Mutating a nanobody against a YugN-like protein

A lone histidine sits among the acidic and hydrophobic side chains of this site on a YugN-like family protein from Bacillaceae. The binder is a nanobody (VHH). All structures and binding effects here are computed rather than measured, and may be mistaken.

Target sequence: MRPIPDTSIVGKEGTYGDLSEVFSRFQFHLGGNWDYDHGSFDRILAEDGEATVYLRVPFDVMEGELDAPEAKVVFGTPYVIKHVAQADTTLNEEGLDSGLLNQFQKPADPDAPLDAKWVEEGRRVVEEVARTLQ

Starting nanobody: EVQLQASGGGLVQPGGSLRLSCAASGITLDDYNMSWYRQAPGKQREVVATILSGDITAYQDSVEGRFTISRDMAKNTVYLQMNSLKPEDTAVYFCNARAILNTGISYWGQGTQVTVSS

Predicted starting complex, target first:
């Protein structure tokens, strides 16, 4: 994983319902290992053979609970994850119910190399979303 | 071994002040978003204040303007300055460290009781 430092999204706030709608327009989805007090918006940046690069925009819940659209959230530091697909992806931390390839809470190989170009592509996407939130 | 040791709770009258401290060991604060949570009897634990990268802070609406989260990197310690305390602030307060680069990883401190009563 690699951080995307110095983005304008850190500390921005909004309601989960409004933010979820905005982020979905940029191909993000709620990450699979959320809880009442935190989560992330995740999207695919690139697919490269057996590897997938994800962009994750994490958030904390400051008011209410995440399963409600009225929950107030604040964004943390975005980061990119390289996930190498494995035969066993259905046995992630969420158990067998993920059914879908690539819904990891953690990288499948935490030492997997990440090209710096993905940090910059992630920055571009995050700043585009952040402009919409202004 | 990661340890978060919360202290500074106590009994205080309405309008009073307290400062909570969370001394961290086994982590570097730079790698974590640090938060204070509280839990009142019969209620779910809720976030009160968070300090993010670059000392960017966020607060629950009910405490904004009254509480201030801060950190001292040299002491590896996070603080919660609580002013203008109200009876509804009565709770057990917990320190939390959530990893910036894997937000599924977090550590909890022991709680410290804050009681606001006349």
């Amino acid at each position: 994983m690699r951080p995307i430092p110095d983005t304008s999204i850190v500390g921005k706030e909004g309601t989960y319902g409004d933010l979820s709608e905005v982020f979905s327009r940029f191909q993000f989805h709620l990450g699979g290992n959320w809880d009442y007090d935190h989560g992330s918006f995740d999207r695919i940046l690139a697919e490269d053979g057996e590897a997938t690069v994800y962009l994750r925009v994490p958030f904390d819940v400051m008011e209410g609970e995440l399963d409600a659209p009225e929950a107030k959230v604040v964004f943390g530091t975005p980061y990119v994850i390289k996930h190498v697909a494995q035969a066993d992806t259905t046995l992630n931390e969420e158990g067998l119910d993920s059914g879908l390839l690539n819904q990891f809470q953690k990288p499948a190989d935490p030492d997997a190399p990440l090209d710096a170009k993905w940090v910059e592509e992630g920055r571009r996407v995050v700043e585009e979303v952040a402009r919409t939130l202004q | 071994e990661v340890q978060l040791q919360a202290s500074g709770g106590g009994l205080v009258q309405p309008g009073g002040s307290l400062r909570l401290s969370c001394a961290a060991s086994g982590i570097t604060l730079d790698d974590y978003n640090m938060s204070w949570y509280r839990q009142a009897p019969g209620k779910q634990r809720e976030v009160v204040a968070t300090i993010l990268s670059g000392d960017i802070t966020a607060y629950q609406d009910s405490v904004e303007g009254r509480f201030t989260i801060s950190r001292d990197m040299a002491k590896n310690t996070v603080y919660l300055q609580m002013n203008s305390l109200k009876p509804e602030d009565t709770a057990v307060y917990f320190c939390n460290a959530r990893a910036i680069l894997n937000t599924g990883i977090s550590y909890w401190g022991q709680g410290t009781q804050v009681t606001v009563s006349s």

Numbering runs sequentially along each chain, without an antibody scheme. In the starting model, the binder's CDR3 meets that histidine, H38, along with target D37, P58, D60, T77, Y79 and the N-terminus. CDR2 covers target V10, M62 and V74, while the framework reaches target Y36, D37, M62, E63 and K72. Each new design is made from the best so far, called the working design.

Design 1. With R98S in CDR3, the nanobody is predicted to bind far more loosely. R98 forms salt bridges with target D37 and D60 and rests against H38. Serine has neither the charge nor the reach to do this, which probably explains why the variant cannot be placed reliably on the target. R98 stays.

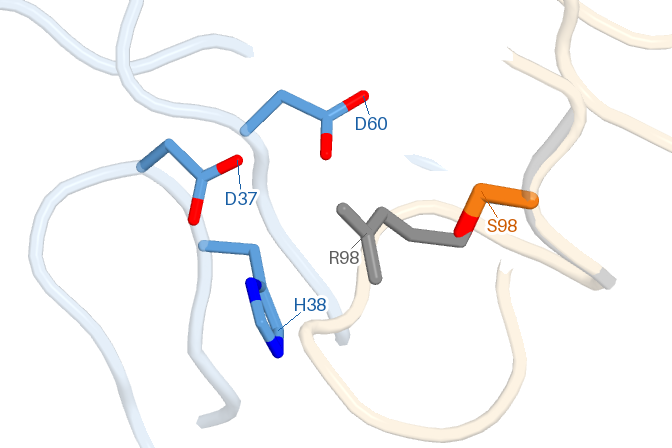
R98S laid onto the earlier pose, with the old side chain gray, the new one orange, and target D37, H38 and D60 blue. In every panel, a dashed line is a polar contact in that particular model; the discussion ignores those that don't recur across predictions.

Design 2. Introducing S35Y+L101M is expected to raise binding. In CDR1, S35 has no steady partner, whereas the longer tyrosine lies against target D60 and hydrogen-bonds to it. In CDR3, methionine keeps leucine's contacts with target P3 and Y79 and extends to M1 and R2, although binder T103 slips off target P58. Either mutation could supply the gain, and both enter the working design.

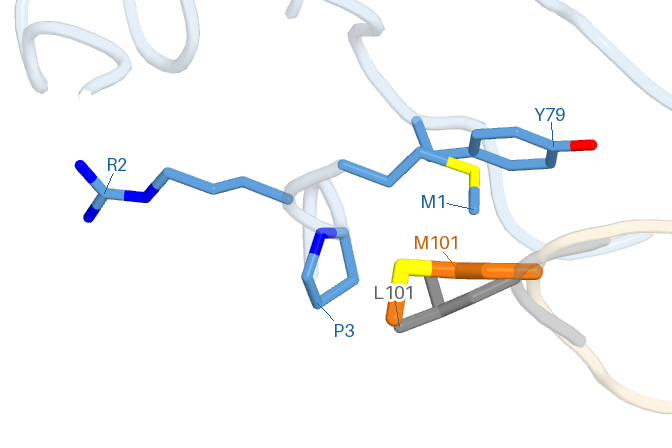
L101M with target M1, R2, P3 and Y79.

Design 3. The R98M variant is dropped, with far worse predicted binding. Methionine retains much of arginine's length but cannot form salt bridges with target D37 and D60, and again no dependable pose emerges. Since short and long neutral replacements both fail, positive charge is probably what this acidic patch needs.

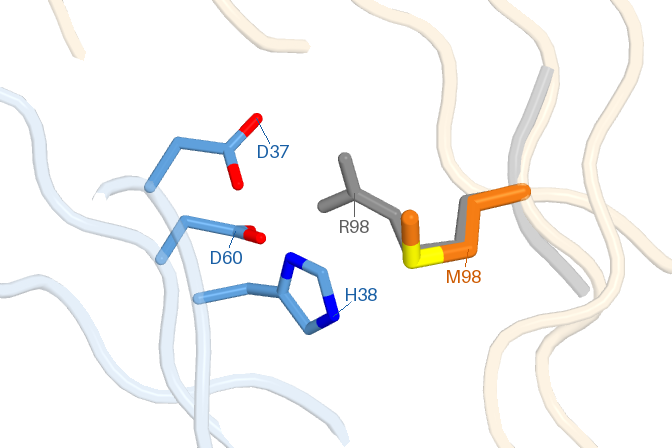
R98M laid onto the earlier pose, with target D37, H38 and D60.

Design 4. With T103Y in CDR3, modelled binding is tighter. Threonine only grazes target H38, P58 and Y79, while tyrosine settles against H38, P58, F59 and D60. Its broad ring appears to cover surface that threonine leaves open, outweighing the loss of binder R98's contact with target H38. T103Y is carried forward.

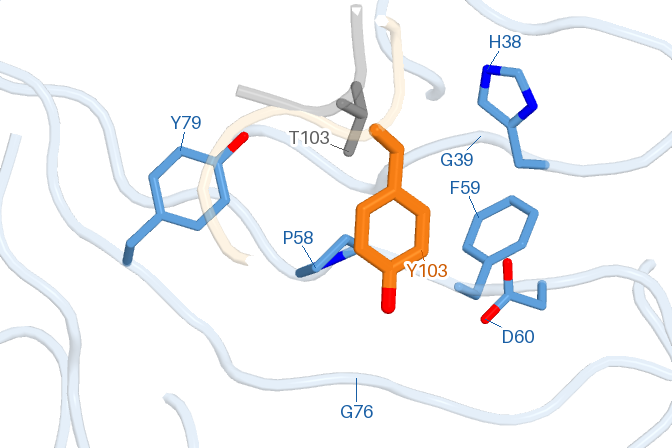
T103Y with target H38, P58, F59, D60 and Y79.

Design 5. Introducing G104N in CDR3 is predicted to strengthen binding. Glycine hardly reaches target H38, whereas asparagine, with its polar amide, hydrogen-bonds to it. That bond seems to outweigh losses in the framework, where Y37 gives up its hydrogen bond to target D37, and Q44 and R45 let go of target Y36. G104N joins the working design.

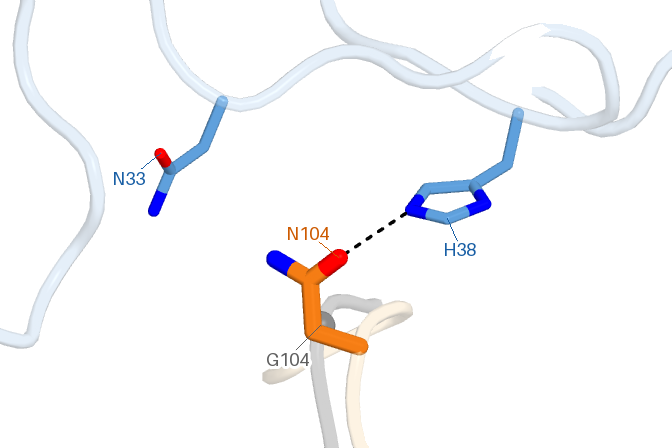
G104N with target N33 and H38.

Design 6. The Y103P variant is discarded, as its computed binding is far worse. Proline touches target Y79 instead of the patch formed by H38, P58, F59 and D60, and binder N104 loses its bond to target H38. Besides removing the aromatic ring, proline may distort the loop. The framework contacts lost in design 5 return but do not compensate.

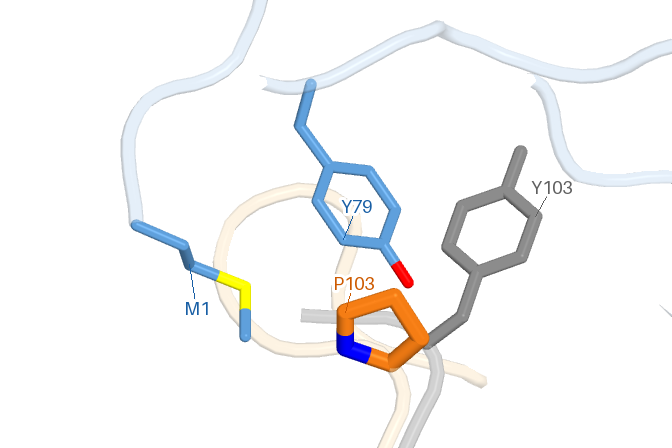
Y103P with target M1 and Y79, the old binder laid onto the new pose.

Design 7. With L52M in CDR2, predicted binding is about that of the working design. Both side chains lean on target V10, suggesting that either hydrophobic shape serves. A hydrogen bond from binder S53 to target T77 disappears at no evident net cost. L52 is retained.

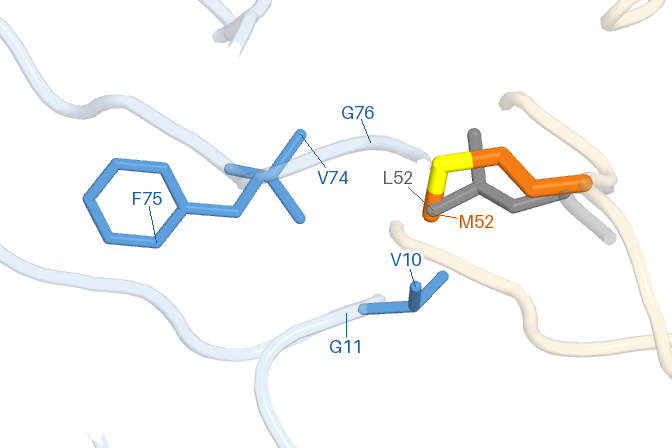
L52M with target V10, G11, V74, F75 and G76.

Design 8. Introducing Y59D in CDR2 is expected to lower binding sharply. Both residues merely brush target M62, and binder M101 even picks up target R2, so the contacts do not explain the result. Aspartate might be repelled by this acidic site, or the ring might support the nanobody's own structure. Y59 stays.

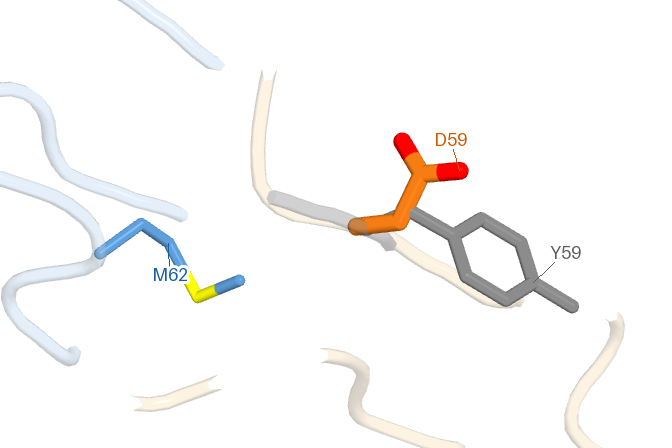
Y59D with target M62.

Design 9. The Y103S variant is rejected, with far weaker modelled binding. Serine makes no lasting contact where tyrosine covers the patch around target H38 and P58, so a hydroxyl without the ring seems insufficient. As with proline, the framework contacts return while binder N104 loses its hydrogen bond.

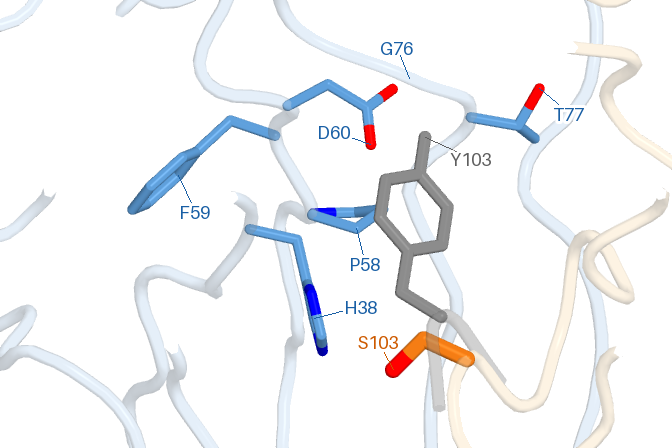
Y103S with target H38, P58, F59 and D60.

Design 10. With N102Q in CDR3, computed binding is essentially unchanged. Asparagine skims target Y79, whereas glutamine reaches M1 and makes a backbone hydrogen bond with Y79. Binder Y37 and M101 gain contacts with target D37 and R2, respectively. However, M101 loses its backbone bond to target Y79, and binder I100 and Y103 part from target T77 and D60. The changes apparently cancel, and N102 remains.

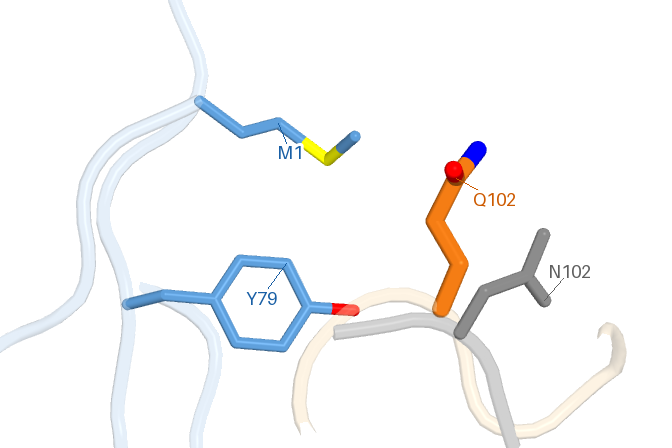
N102Q with target M1 and Y79.

Design 11. Introducing Y59F+Y103G is predicted to reduce binding greatly, and no reliable pose is found. Binder Y59, marginal at target M62, loses only a hydroxyl, while position 103 loses the entire side chain that covers target H38, P58, F59 and D60. Y103G is the likelier cause, although this pair alone cannot show it. Neither mutation is kept.

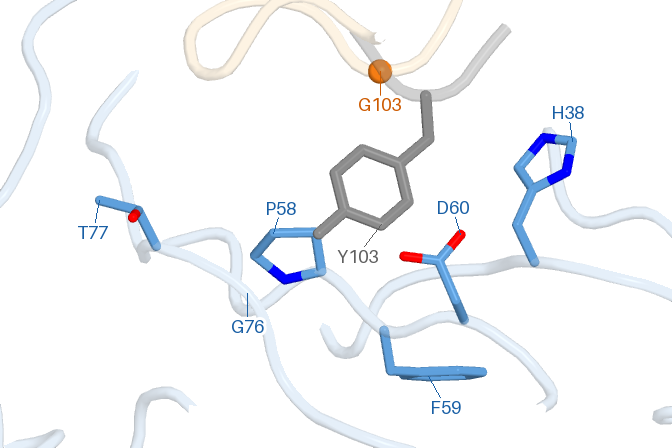
Y103G with target H38, P58, F59 and D60.

Design 12. The I56V variant brings no predicted gain or loss. This CDR2 residue sits against target V10 before and after, and binder M101 adds a contact with target R2. Isoleucine's extra carbon looks dispensable, but without an improvement the working design keeps I56.

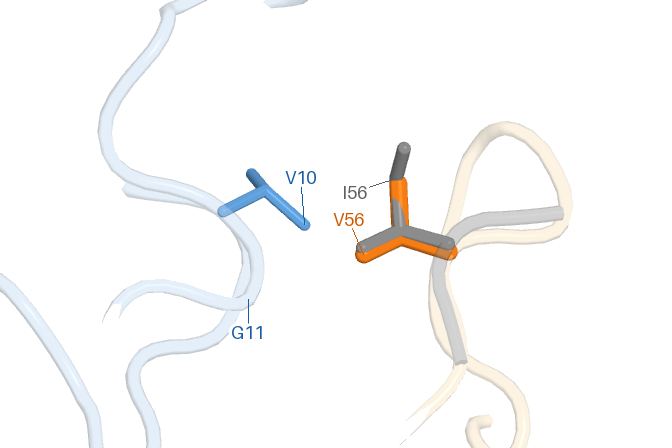
I56V with target V10 and G11.

Design 13. With M101A, the nanobody is modelled to bind more loosely. Methionine lies against target P3 and Y79 and makes a backbone hydrogen bond with Y79, while alanine keeps only P3. Binder S53 and N104 also lose hydrogen bonds and Y103 leaves target D60, despite new contacts from binder Y37 and N102. A long hydrophobic side chain may help seat the whole loop, and M101 stays.

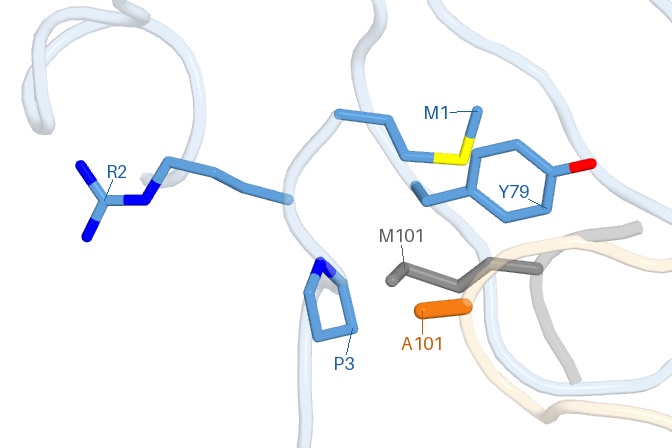
M101A with target M1, R2, P3 and Y79.

Design 14. Introducing Y59F is expected to leave binding intact. Phenylalanine, like tyrosine, scarcely meets target M62. The hydroxyl thus seems unnecessary, which points to Y103G as the source of the loss in design 11. Set beside Y59D, the result fits a need for either a ring or an uncharged residue here. The working design is unchanged.

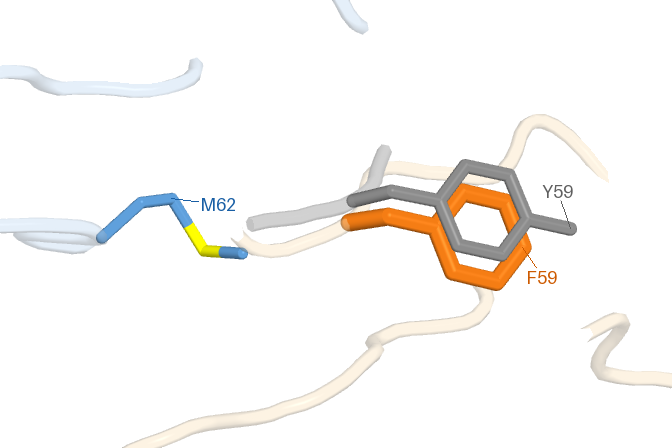
Y59F with target M62.

Design 15. The M101L+Y103P variant is dropped, with far poorer predicted binding. Leucine holds target P3 but loses Y79, and proline meets target M1 and Y79 in place of tyrosine's patch. Binder R98 loses its salt bridge to target D37, and binder S53 and N104 lose hydrogen bonds, although the framework regains target Y36. Y103P is very damaging alone, so leucine's share is unclear.

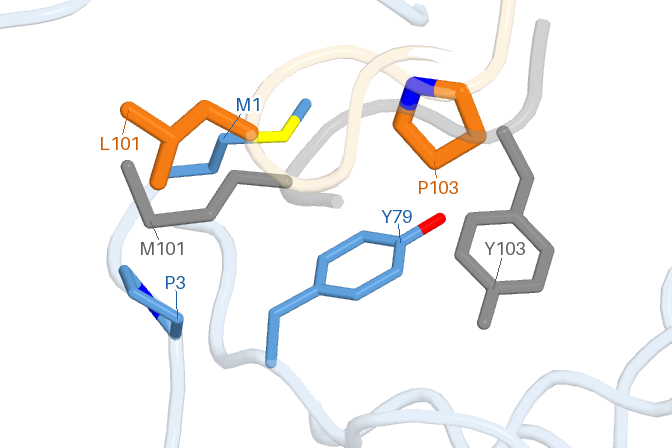
M101L+Y103P with target M1, P3 and Y79, the old binder laid onto the new pose.

Design 16. With Y103L, computed binding is far looser. Of tyrosine's target partners, leucine retains only P58. Binder M101 no longer rests on target Y79 and binder N104 loses its bond to target H38, while the framework contacts reappear. Hydrophobicity alone seems a poor substitute for a flat ring, and Y103 is retained.

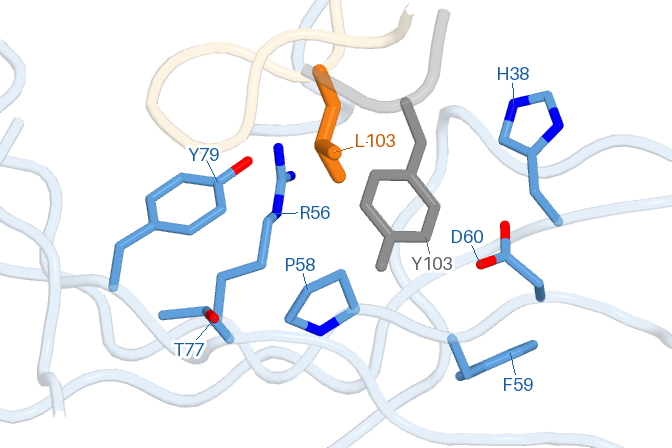
Y103L with target H38, P58, F59, D60 and Y79.

Design 17. Introducing Y103F is predicted to lower binding, though less severely than the other replacements of this tyrosine. Phenylalanine keeps target H38 and P58 but trades F59 and D60 for N33, G39 and S40. Binder M101 loses target Y79 and binder N104 its hydrogen bond, while some framework contacts return. Tyrosine's hydroxyl may help position the ring, although it shows no hydrogen bond to the target. Y103 stays.

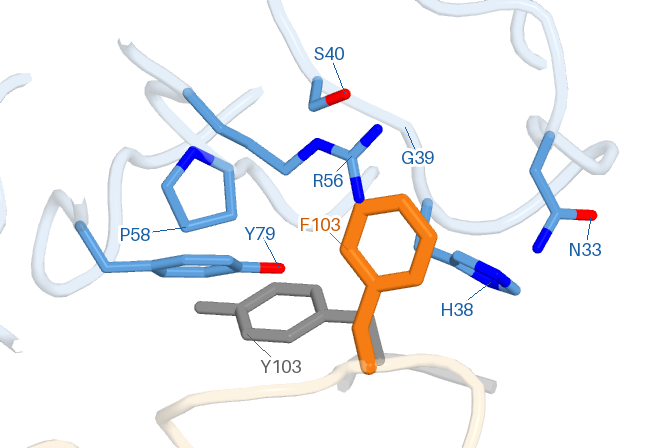
Y103F with target N33, H38, G39, S40 and P58.

The best overall is design 5, which carries S35Y+L101M+T103Y+G104N. It is predicted to bind far better than the starting nanobody, and its interface is modelled with confidence.

Final nanobody: EVQLQASGGGLVQPGGSLRLSCAASGITLDDYNMYWYRQAPGKQREVVATILSGDITAYQDSVEGRFTISRDMAKNTVYLQMNSLKPEDTAVYFCNARAIMNYNISYWGQGTQVTVSS

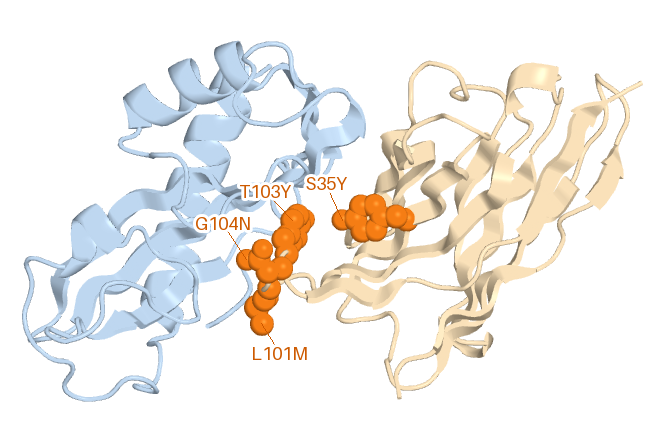
The final complex, with the target pale blue, the binder pale orange and the side chains that differ from the start as orange spheres.

The predictions favor a binder built around target D37, H38 and D60. Binder position 98 calls for arginine to pair with the aspartates, 103 for tyrosine to cover target H38 and the strand from P58 to D60, and 104 for asparagine to hydrogen-bond with the histidine. A long hydrophobic residue at 101 suits target P3 and Y79. Tyrosine at 35 adds a hydrogen bond to target D60, though its benefit is seen only together with L101M.

Around that core, the models tolerate similar hydrophobic residues at binder positions 52 and 56 against target V10, either tyrosine or phenylalanine at 59, and either amide at 102. They disfavor removing the charge at 98, trimming 101 to alanine, placing aspartate at 59, and replacing the tyrosine at 103, even with phenylalanine.